# Side-chain swaps in a minibinder against ribonuclease P protein

The target was the ribonuclease P protein component from Planctomycetia.

Target sequence: MTDNRFPPQRRLRSREDFAIFYADHLHAADEVLVLLARRNGRDVTRLGLSVSRKVGNAVERNRWKRRLREVFRQCQADLPPGLDLVIRPRKGAACDYHAIRRSLLPLVRRAARKLQHASK

Starting binder: SEEEIERFRRFLEKLLKRFPPEQQKKLRKAFEEGLASGGLDEVVRAIFDVIFDFYEENPDYVKKYLNQ

Modelled complex:
């Protein structure tokens, strides 16, 4: 039993990722990650990734994608539910599990609070 | 498919109106070049790059329009 797995229903599809820019969304960032978030009307939080070509070549970008998915997979039970998230590593950030985890949780919680207040 | 591509084109045209003219040009270019090189998945990646780069370069826009 692995509640921390990254099942398909917790992944944004490419087309759904695009919709985050069309509708109202929240932006949050720290020195490691940039986060976009919106309410999704579901009972789970879903993840999309945007890894800039500026962070490195294809190998480096794939390493980032794996690490971001791993952190999300391990943290998903601790994250607020009901959000679509797109996350992007900042240029110059270390591709480090613990640094990413320390960034992701507070950013998502901040976004969840702001979205809750905005919707009353 | 051609139907999916046209749906994305329509969404892109609506999205463009949220951005200044220079960014609209970059977004259209990202769409057409993405289609030529890797289809809708590459389009989505390229569009995200343009928009996120704009946000990084324009913190006043983010402050004013996104995080009310």
């Amino acid at each position: 039993m692995t509640d921390n797995r990254f099942p398909p229903q917790r992944r944004l599809r490419s087309r759904e990722d695009f919709a985050i820019f069309y509708a109202d969304h929240l932006h949050a960032a720290d020195e490691v990650l940039v986060l976009l978030a919106r309410r999704n009307g579901r009972d789970v939080t879903r993840l999309g990734l945007s890894v800039s070509r500026k962070v490195g070549n294809a190998v480096e970008r794939n390493r980032w994608k794996r690490r971001l998915r791993e952190v999300f997979r391990q943290c998903q039970a601790d994250l607020p539910p009901g959000l679509d998230l797109v996350i992007r590593p900042r240029k110059g950030a270390a591709c480090d599990y613990h640094a990413i985890r320390r960034s992701l949780l507070p950013l998502v919680r901040r976004a969840a609070r702001k979205l809750q207040h905005a919707s009353k | 498919s051609e139907e999916e591509i046209e749906r994305f084109r329509r969404f892109l045209e609506k999205l463009l109106k949220r951005f200044p003219p220079e960014q609209q040009k970059k977004l259209r270019k990202a769409f057409e070049e993405g289609l030529a090189s890797g289809g809708l998945d590459e389009v989505v990646r390229a569009i995200f790059d343009v928009i996120f780069d704009f946000y990084e370069e324009n913190p006043d826009y983010v402050k004013k329009y996104l995080n009310q």

All structures and binding effects described here were predicted by computation, and none was measured.

## Helix 1 and the target helix around Phe18

Step 1 made the swaps E4D, R18D and V44Q, and came out ahead in the prediction, becoming the incumbent. The binder shifted, and Gln44 lay against target Phe18, whereas Val44 had met target Ser14. Asp4 gave up a salt bridge to target Arg15, and Asp18 lost a hydrogen bond to the backbone of target Tyr22. In exchange, binder Arg7 paired with target Glu16, and binder Phe8 and Phe11 moved from target Phe18 to Ala19. The new seating may explain the gain, but no single swap could be credited.

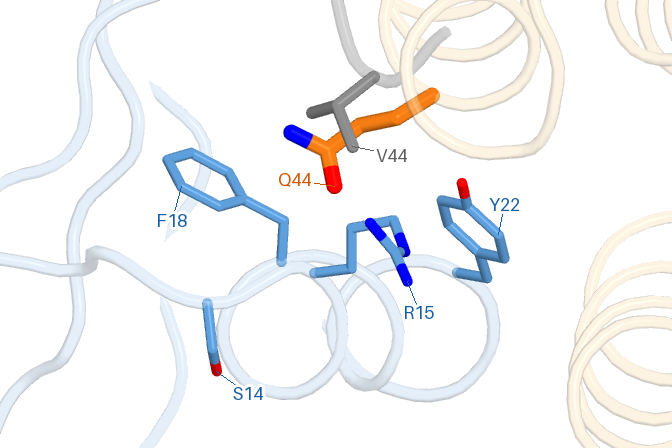
V44Q, with the old side chain in gray, the new one in orange, and target Ser14, Arg15, Phe18 and Tyr22 in blue. The close-ups each come from a single predicted structure, whose polar contacts are dashed; the text goes by what most predictions agree on, which may be fewer bonds.

Step 2 tried F11E, D18K and A46T, and computed binding went down sharply, so the incumbent stayed. Glu11 kept contact with target Tyr22, adding a backbone hydrogen bond, but left target Ala19. Lys18 formed a salt bridge with target Asp24, while position 46 made no lasting contact either way. The binder shifted and lost the pairing of its Arg7 with target Glu16, suggesting a poorer seat for helix 1.

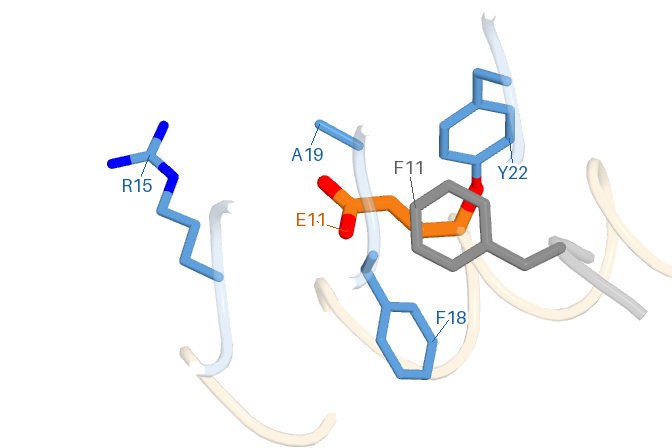
F11E beside target Arg15, Phe18, Ala19 and Tyr22.

## The ends of helix 3 and their neighbours

Step 3, with L15F, Q44I and E56D, came out behind in the prediction. Phe15 added contact with target Ala23, and Ile44 with target Arg15. Asp56 kept the salt bridge to target Arg90 but lost hydrogen bonds to that residue and to the backbone of target Lys91. The extra hydrophobic contact apparently did not offset the losses.

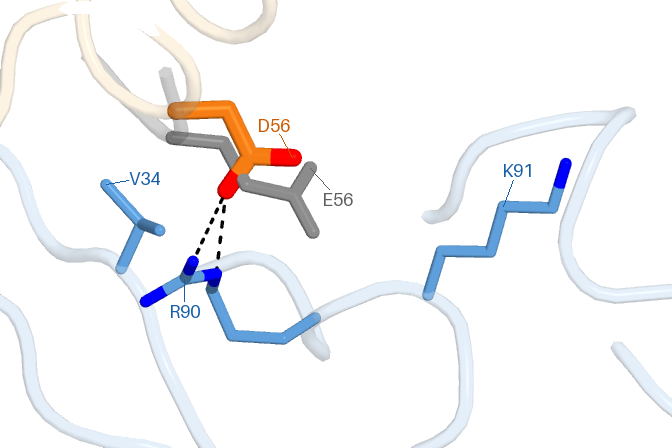
E56D with target Val34, Arg90 and Lys91.

Step 4 combined Q44V, I47M and E56D and was less likely to bind, by the model. Val44 only grazed target Arg15 and Phe18, and Met47 lost the contact Ile47 had made with target Tyr22. Asp56, a carbon shorter than glutamate, again missed target Lys91. Both Asp56 variants also replaced Gln44, so the shorter acid could not take the blame alone.

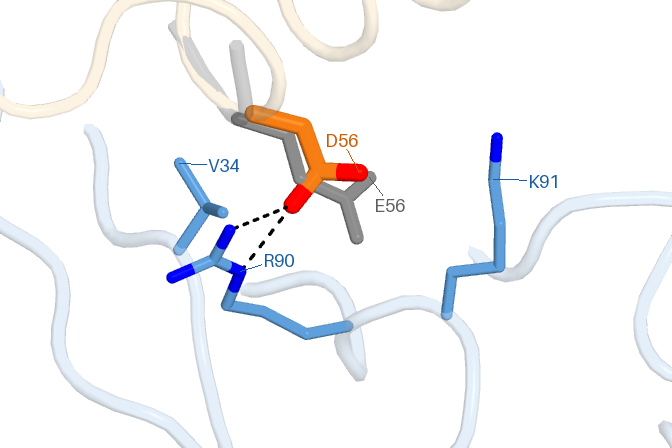
E56D in this variant, near target Val34, Arg90 and Lys91.

With R7Y, L40D and D53E in step 5, computed binding went down. Uncharged Tyr7 could not keep the salt bridge to target Glu16. Asp40 lost leucine's contact with target Arg15 despite its complementary charge, although binder Asp4 picked up that arginine. Glu53 still paired with target Lys54 but no longer with target Arg88, suggesting that an acid's length mattered as well as its charge.

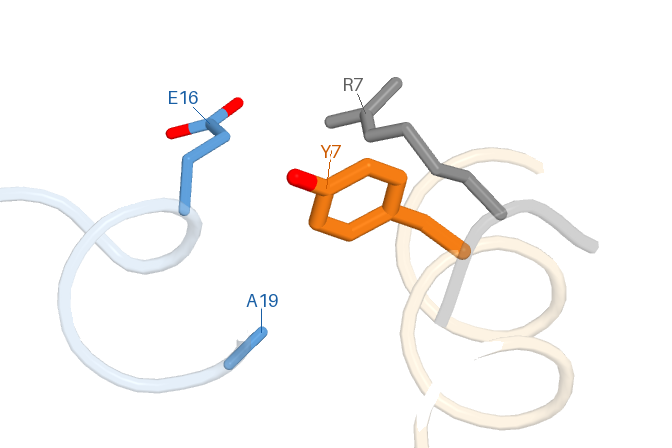
R7Y next to target Glu16 and Ala19.

## Helix 3 against the target's sheet

Step 6 introduced I47L, F52Y and P59E, and fell far behind in the prediction. The variant could not be placed reliably, so only the old contacts offered clues. Binder Phe52 had nestled among target Val34, Leu36, Ser50, Val86 and Arg88, a largely nonpolar site where an added hydroxyl might be costly to bury. The swaps at Ile47, against target Tyr22, and Pro59, by target His27, could also have contributed.

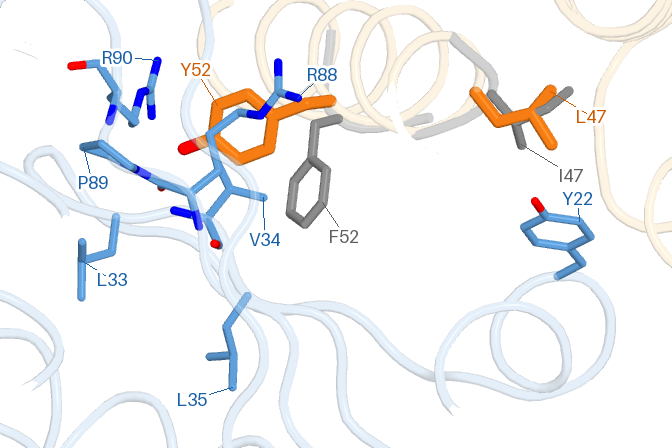
F52Y and I47L laid onto the earlier design's pose, with target Tyr22, Val34, Leu35 and Arg88.

L40I, D41R and Y55M made step 7 much less likely to bind, by the model, and no dependable binding mode emerged. Binder Leu40 and Asp41 had both engaged target Arg15, the latter through a salt bridge, so Arg41 probably brought repulsion. Met55 lacked the ring that had rested on target His25, His27 and Leu36, as well as tyrosine's hydrogen-bonding hydroxyl.

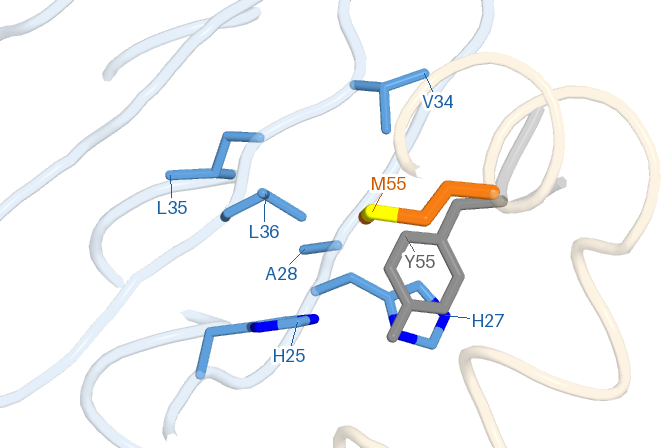
Y55M overlaid on the earlier design's pose, near target His25, His27 and Leu36.

Step 8 tested V43F, I47L and D49W. Computed binding dropped steeply, leaving the binder's position uncertain. Trp49 replaced the acid that had paired with target Arg88, while Phe43 and Leu47 reshaped the surface facing target Tyr22. Lost charge pairing and crowding were both plausible causes.

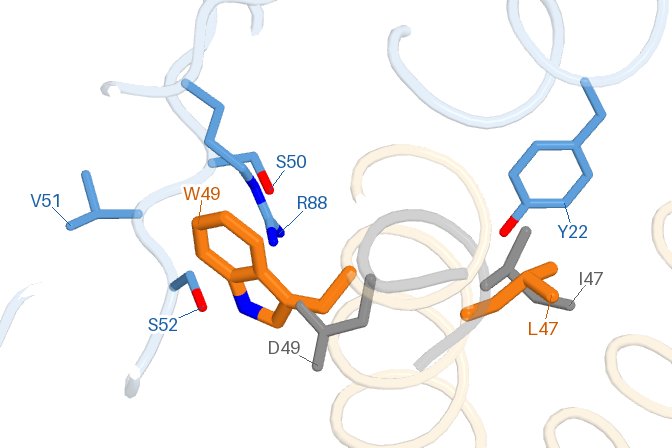
D49W and I47L placed on the earlier design's pose, with target Tyr22, Ser50, Ser52 and Arg88.

Step 9, carrying L15A, F48Y and F52Q, came out far behind in the prediction, with no trustworthy docking. Binder Phe48 had sat among target Phe18, Phe21, Tyr22 and Leu36, alongside binder Phe52 on the sheet. Making both positions more polar, while trimming the leucine that had touched target Tyr22, probably undermined the hydrophobic centre of the interface.

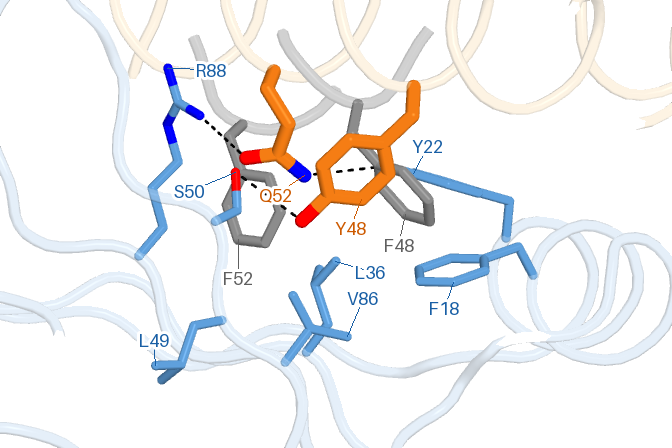
F48Y and F52Q among target Phe18, Tyr22, Leu36, Val86 and Arg88.

In step 10, I51L, E56L and N58Q sent computed binding far down. The binder adopted a different pose, with Leu51 against target Phe18, whereas Ile51 had met target Leu36. Leu56 touched target Val34 but surrendered glutamate's polar links to target Arg90 and Lys91, and Gln58 lost a faint contact with target His27. A hydrophobic residue at 56 seemed a poor match for such basic surroundings.

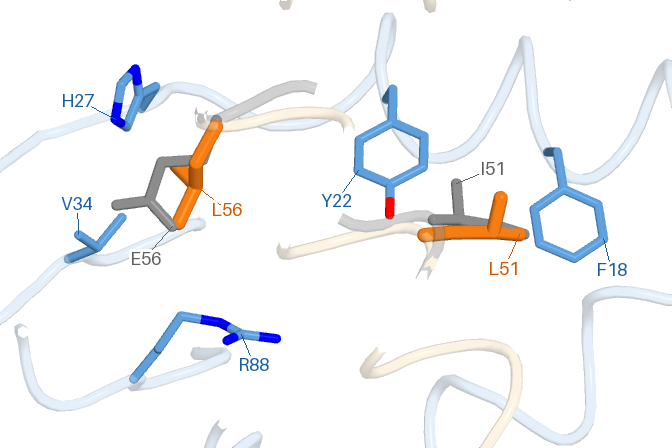
E56L and I51L, with the old binder laid onto the new pose, near target Phe18, Val34 and Arg88.

Step 11 brought F11I, Y55K and E56L, and the model rated it far less likely to bind. It found no settled placement. The swaps removed the rings that had covered target Ala19 and Tyr22 at one site and target His25 and His27 at another. Adding a lysine while deleting an acid also made the binder more positive, probably a liability against this arginine-rich target.

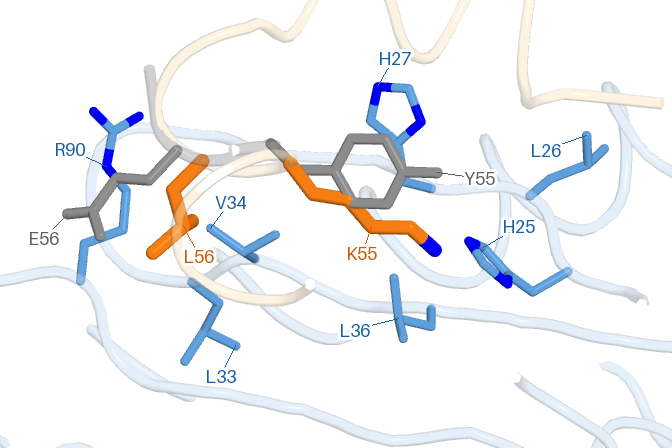
Y55K and E56L superimposed on the earlier design's pose, with target His25, His27, Val34 and Arg90.

Step 12 used L40G, I47V and F48Q and came out behind in the prediction. Gly40 scarcely reached target Arg15, and Val47 fell short of target Tyr22. Gln48 stayed against target Phe18 and Tyr22, even hydrogen bonding to the latter, but lost target Phe21 and Leu36. The new polar bond apparently could not repay the lost nonpolar surface.

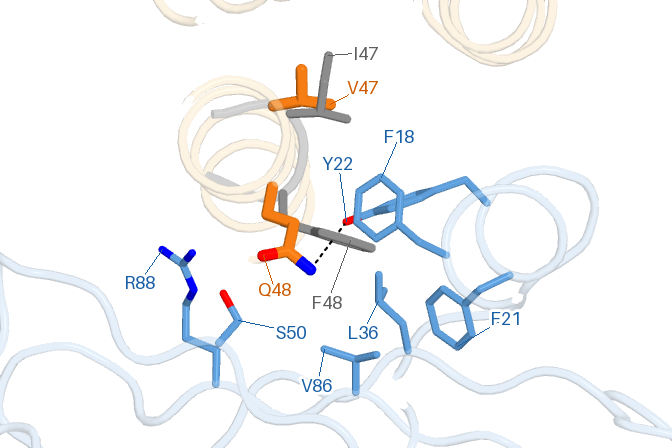
F48Q and I47V facing target Phe18, Phe21, Tyr22 and Leu36.

## Around target Tyr22

After L12M, I47Y and D49Q in step 13, computed binding went down heavily, and the complex could not be modelled with confidence. Binder Leu12 had only brushed target Tyr22, while Ile47 had leaned on it, so a tyrosine at 47 may have been too bulky. Neutral Gln49 could not form the salt bridge with target Arg88, echoing step 8.

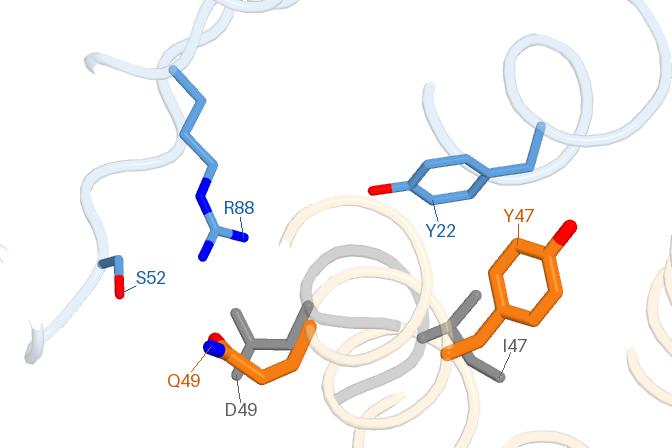
I47Y and D49Q with target Tyr22, Ser52 and Arg88.

Step 14, made of F11V, L15M and Q44Y, trailed the incumbent in the prediction. Met15 preserved contact with target Tyr22, but the small Val11 reached neither that ring nor target Ala19. Tyr44 left target Phe18 for Arg15 and Ala19. Binder Arg7, Phe8 and Lys14 also lost contacts, suggesting that helix 1 had loosened its hold.

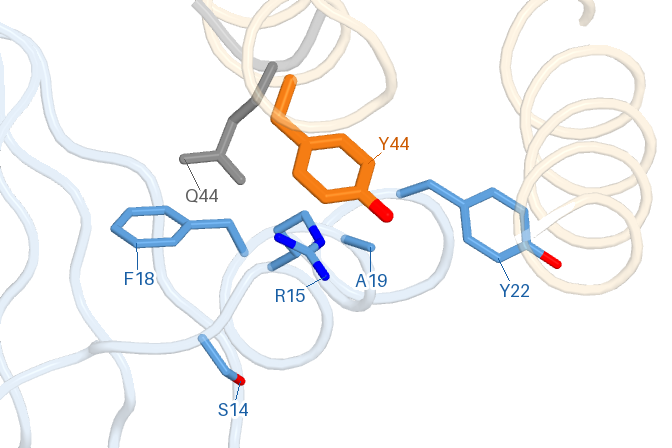
Q44Y beside target Arg15, Phe18, Ala19 and Tyr22.

Step 15 applied L15Y, Y55S and L66M and was much less likely to bind, by the model. No reliable arrangement was found. Serine was probably too small to replace Tyr55 across target His25, His27 and Leu36, and Tyr15 may have crowded target Tyr22. Binder Leu66 had made no persistent contact in the incumbent, so its role was unexplained.

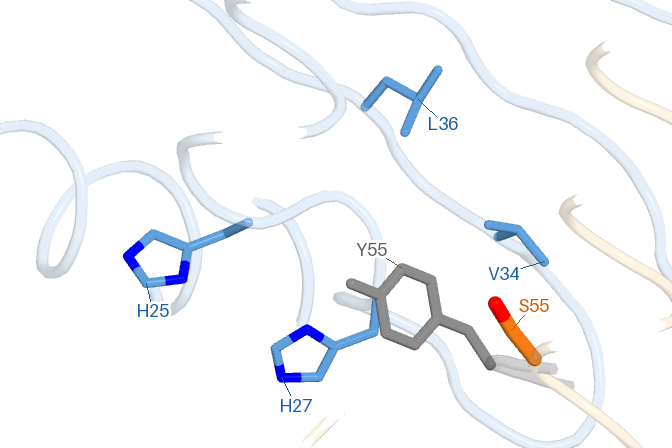
Y55S near target His25, His27, Val34 and Leu36.

Step 16 combined F8H, F11E and D18K, and computed binding went up, making it the incumbent. His8 kept contact with target Arg15 and Ala19, added target Tyr22, and hydrogen bonded to the backbone of target Arg15, which a phenylalanine side chain cannot do. Glu11 lay along target Ala19, Ile20 and Tyr22, and Lys18 bonded to the backbone of target Ala23. Binder Glu56 exchanged its salt bridge with target Arg90 for one with target Arg88.

F11E and D18K had also appeared in step 2, with the opposite outcome. The difference lay in adding F8H, omitting A46T, or both.

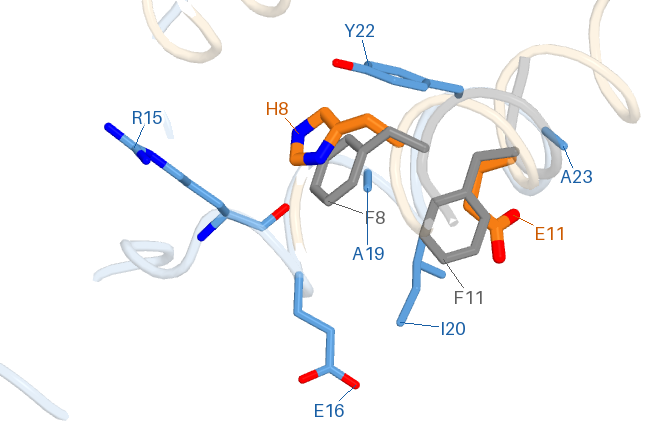
F8H and F11E along target Arg15, Ala19, Ile20, Tyr22 and Ala23.

## The whole interface

The best design came from step 16 and stood far ahead of the start in the prediction, with a confidently modelled interface. Relative to the start, it carried E4D, F8H, F11E, R18K and V44Q.

Final binder: SEEDIERHRRELEKLLKKFPPEQQKKLRKAFEEGLASGGLDEVQRAIFDVIFDFYEENPDYVKKYLNQ

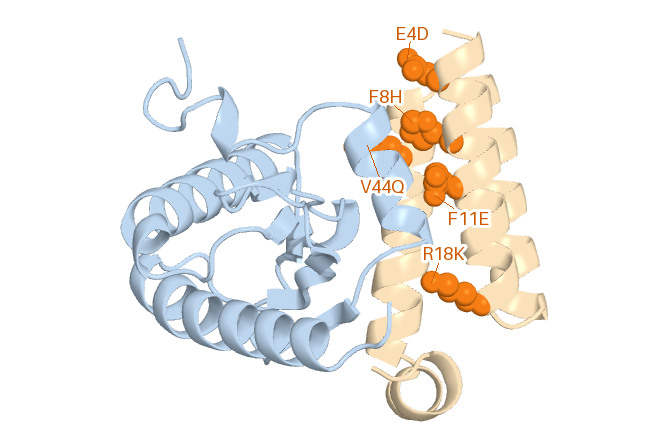
The final complex, with the target in pale blue, the binder in pale orange, and side chains that differ from the start as orange spheres.

Because swaps always came in groups, each positional preference is an inference. The predictions favored a hydrophobic centre on binder helix 3: Phe48 between the target's aromatic helix face and Leu36, Phe52 on the sheet, Ile47 against target Tyr22, and Tyr55 across target His25 and His27. Around it they favored acids facing basic residues, with Asp41 at target Arg15, and Asp49, Asp53 and Glu56 at the patch formed by target Lys54 and Arg88.

Along the target's helix, they favored Leu40 and Gln44, with Arg7 near target Glu16. Helix 1 could be fairly polar, as the combination of His8, Glu11 and Lys18 covered the surface and reached target backbone groups. The changes to avoid, by the model, were shrinking the central aromatics or making them more polar, reshaping Ile47, and neutralizing or reversing the interface acids of helix 3.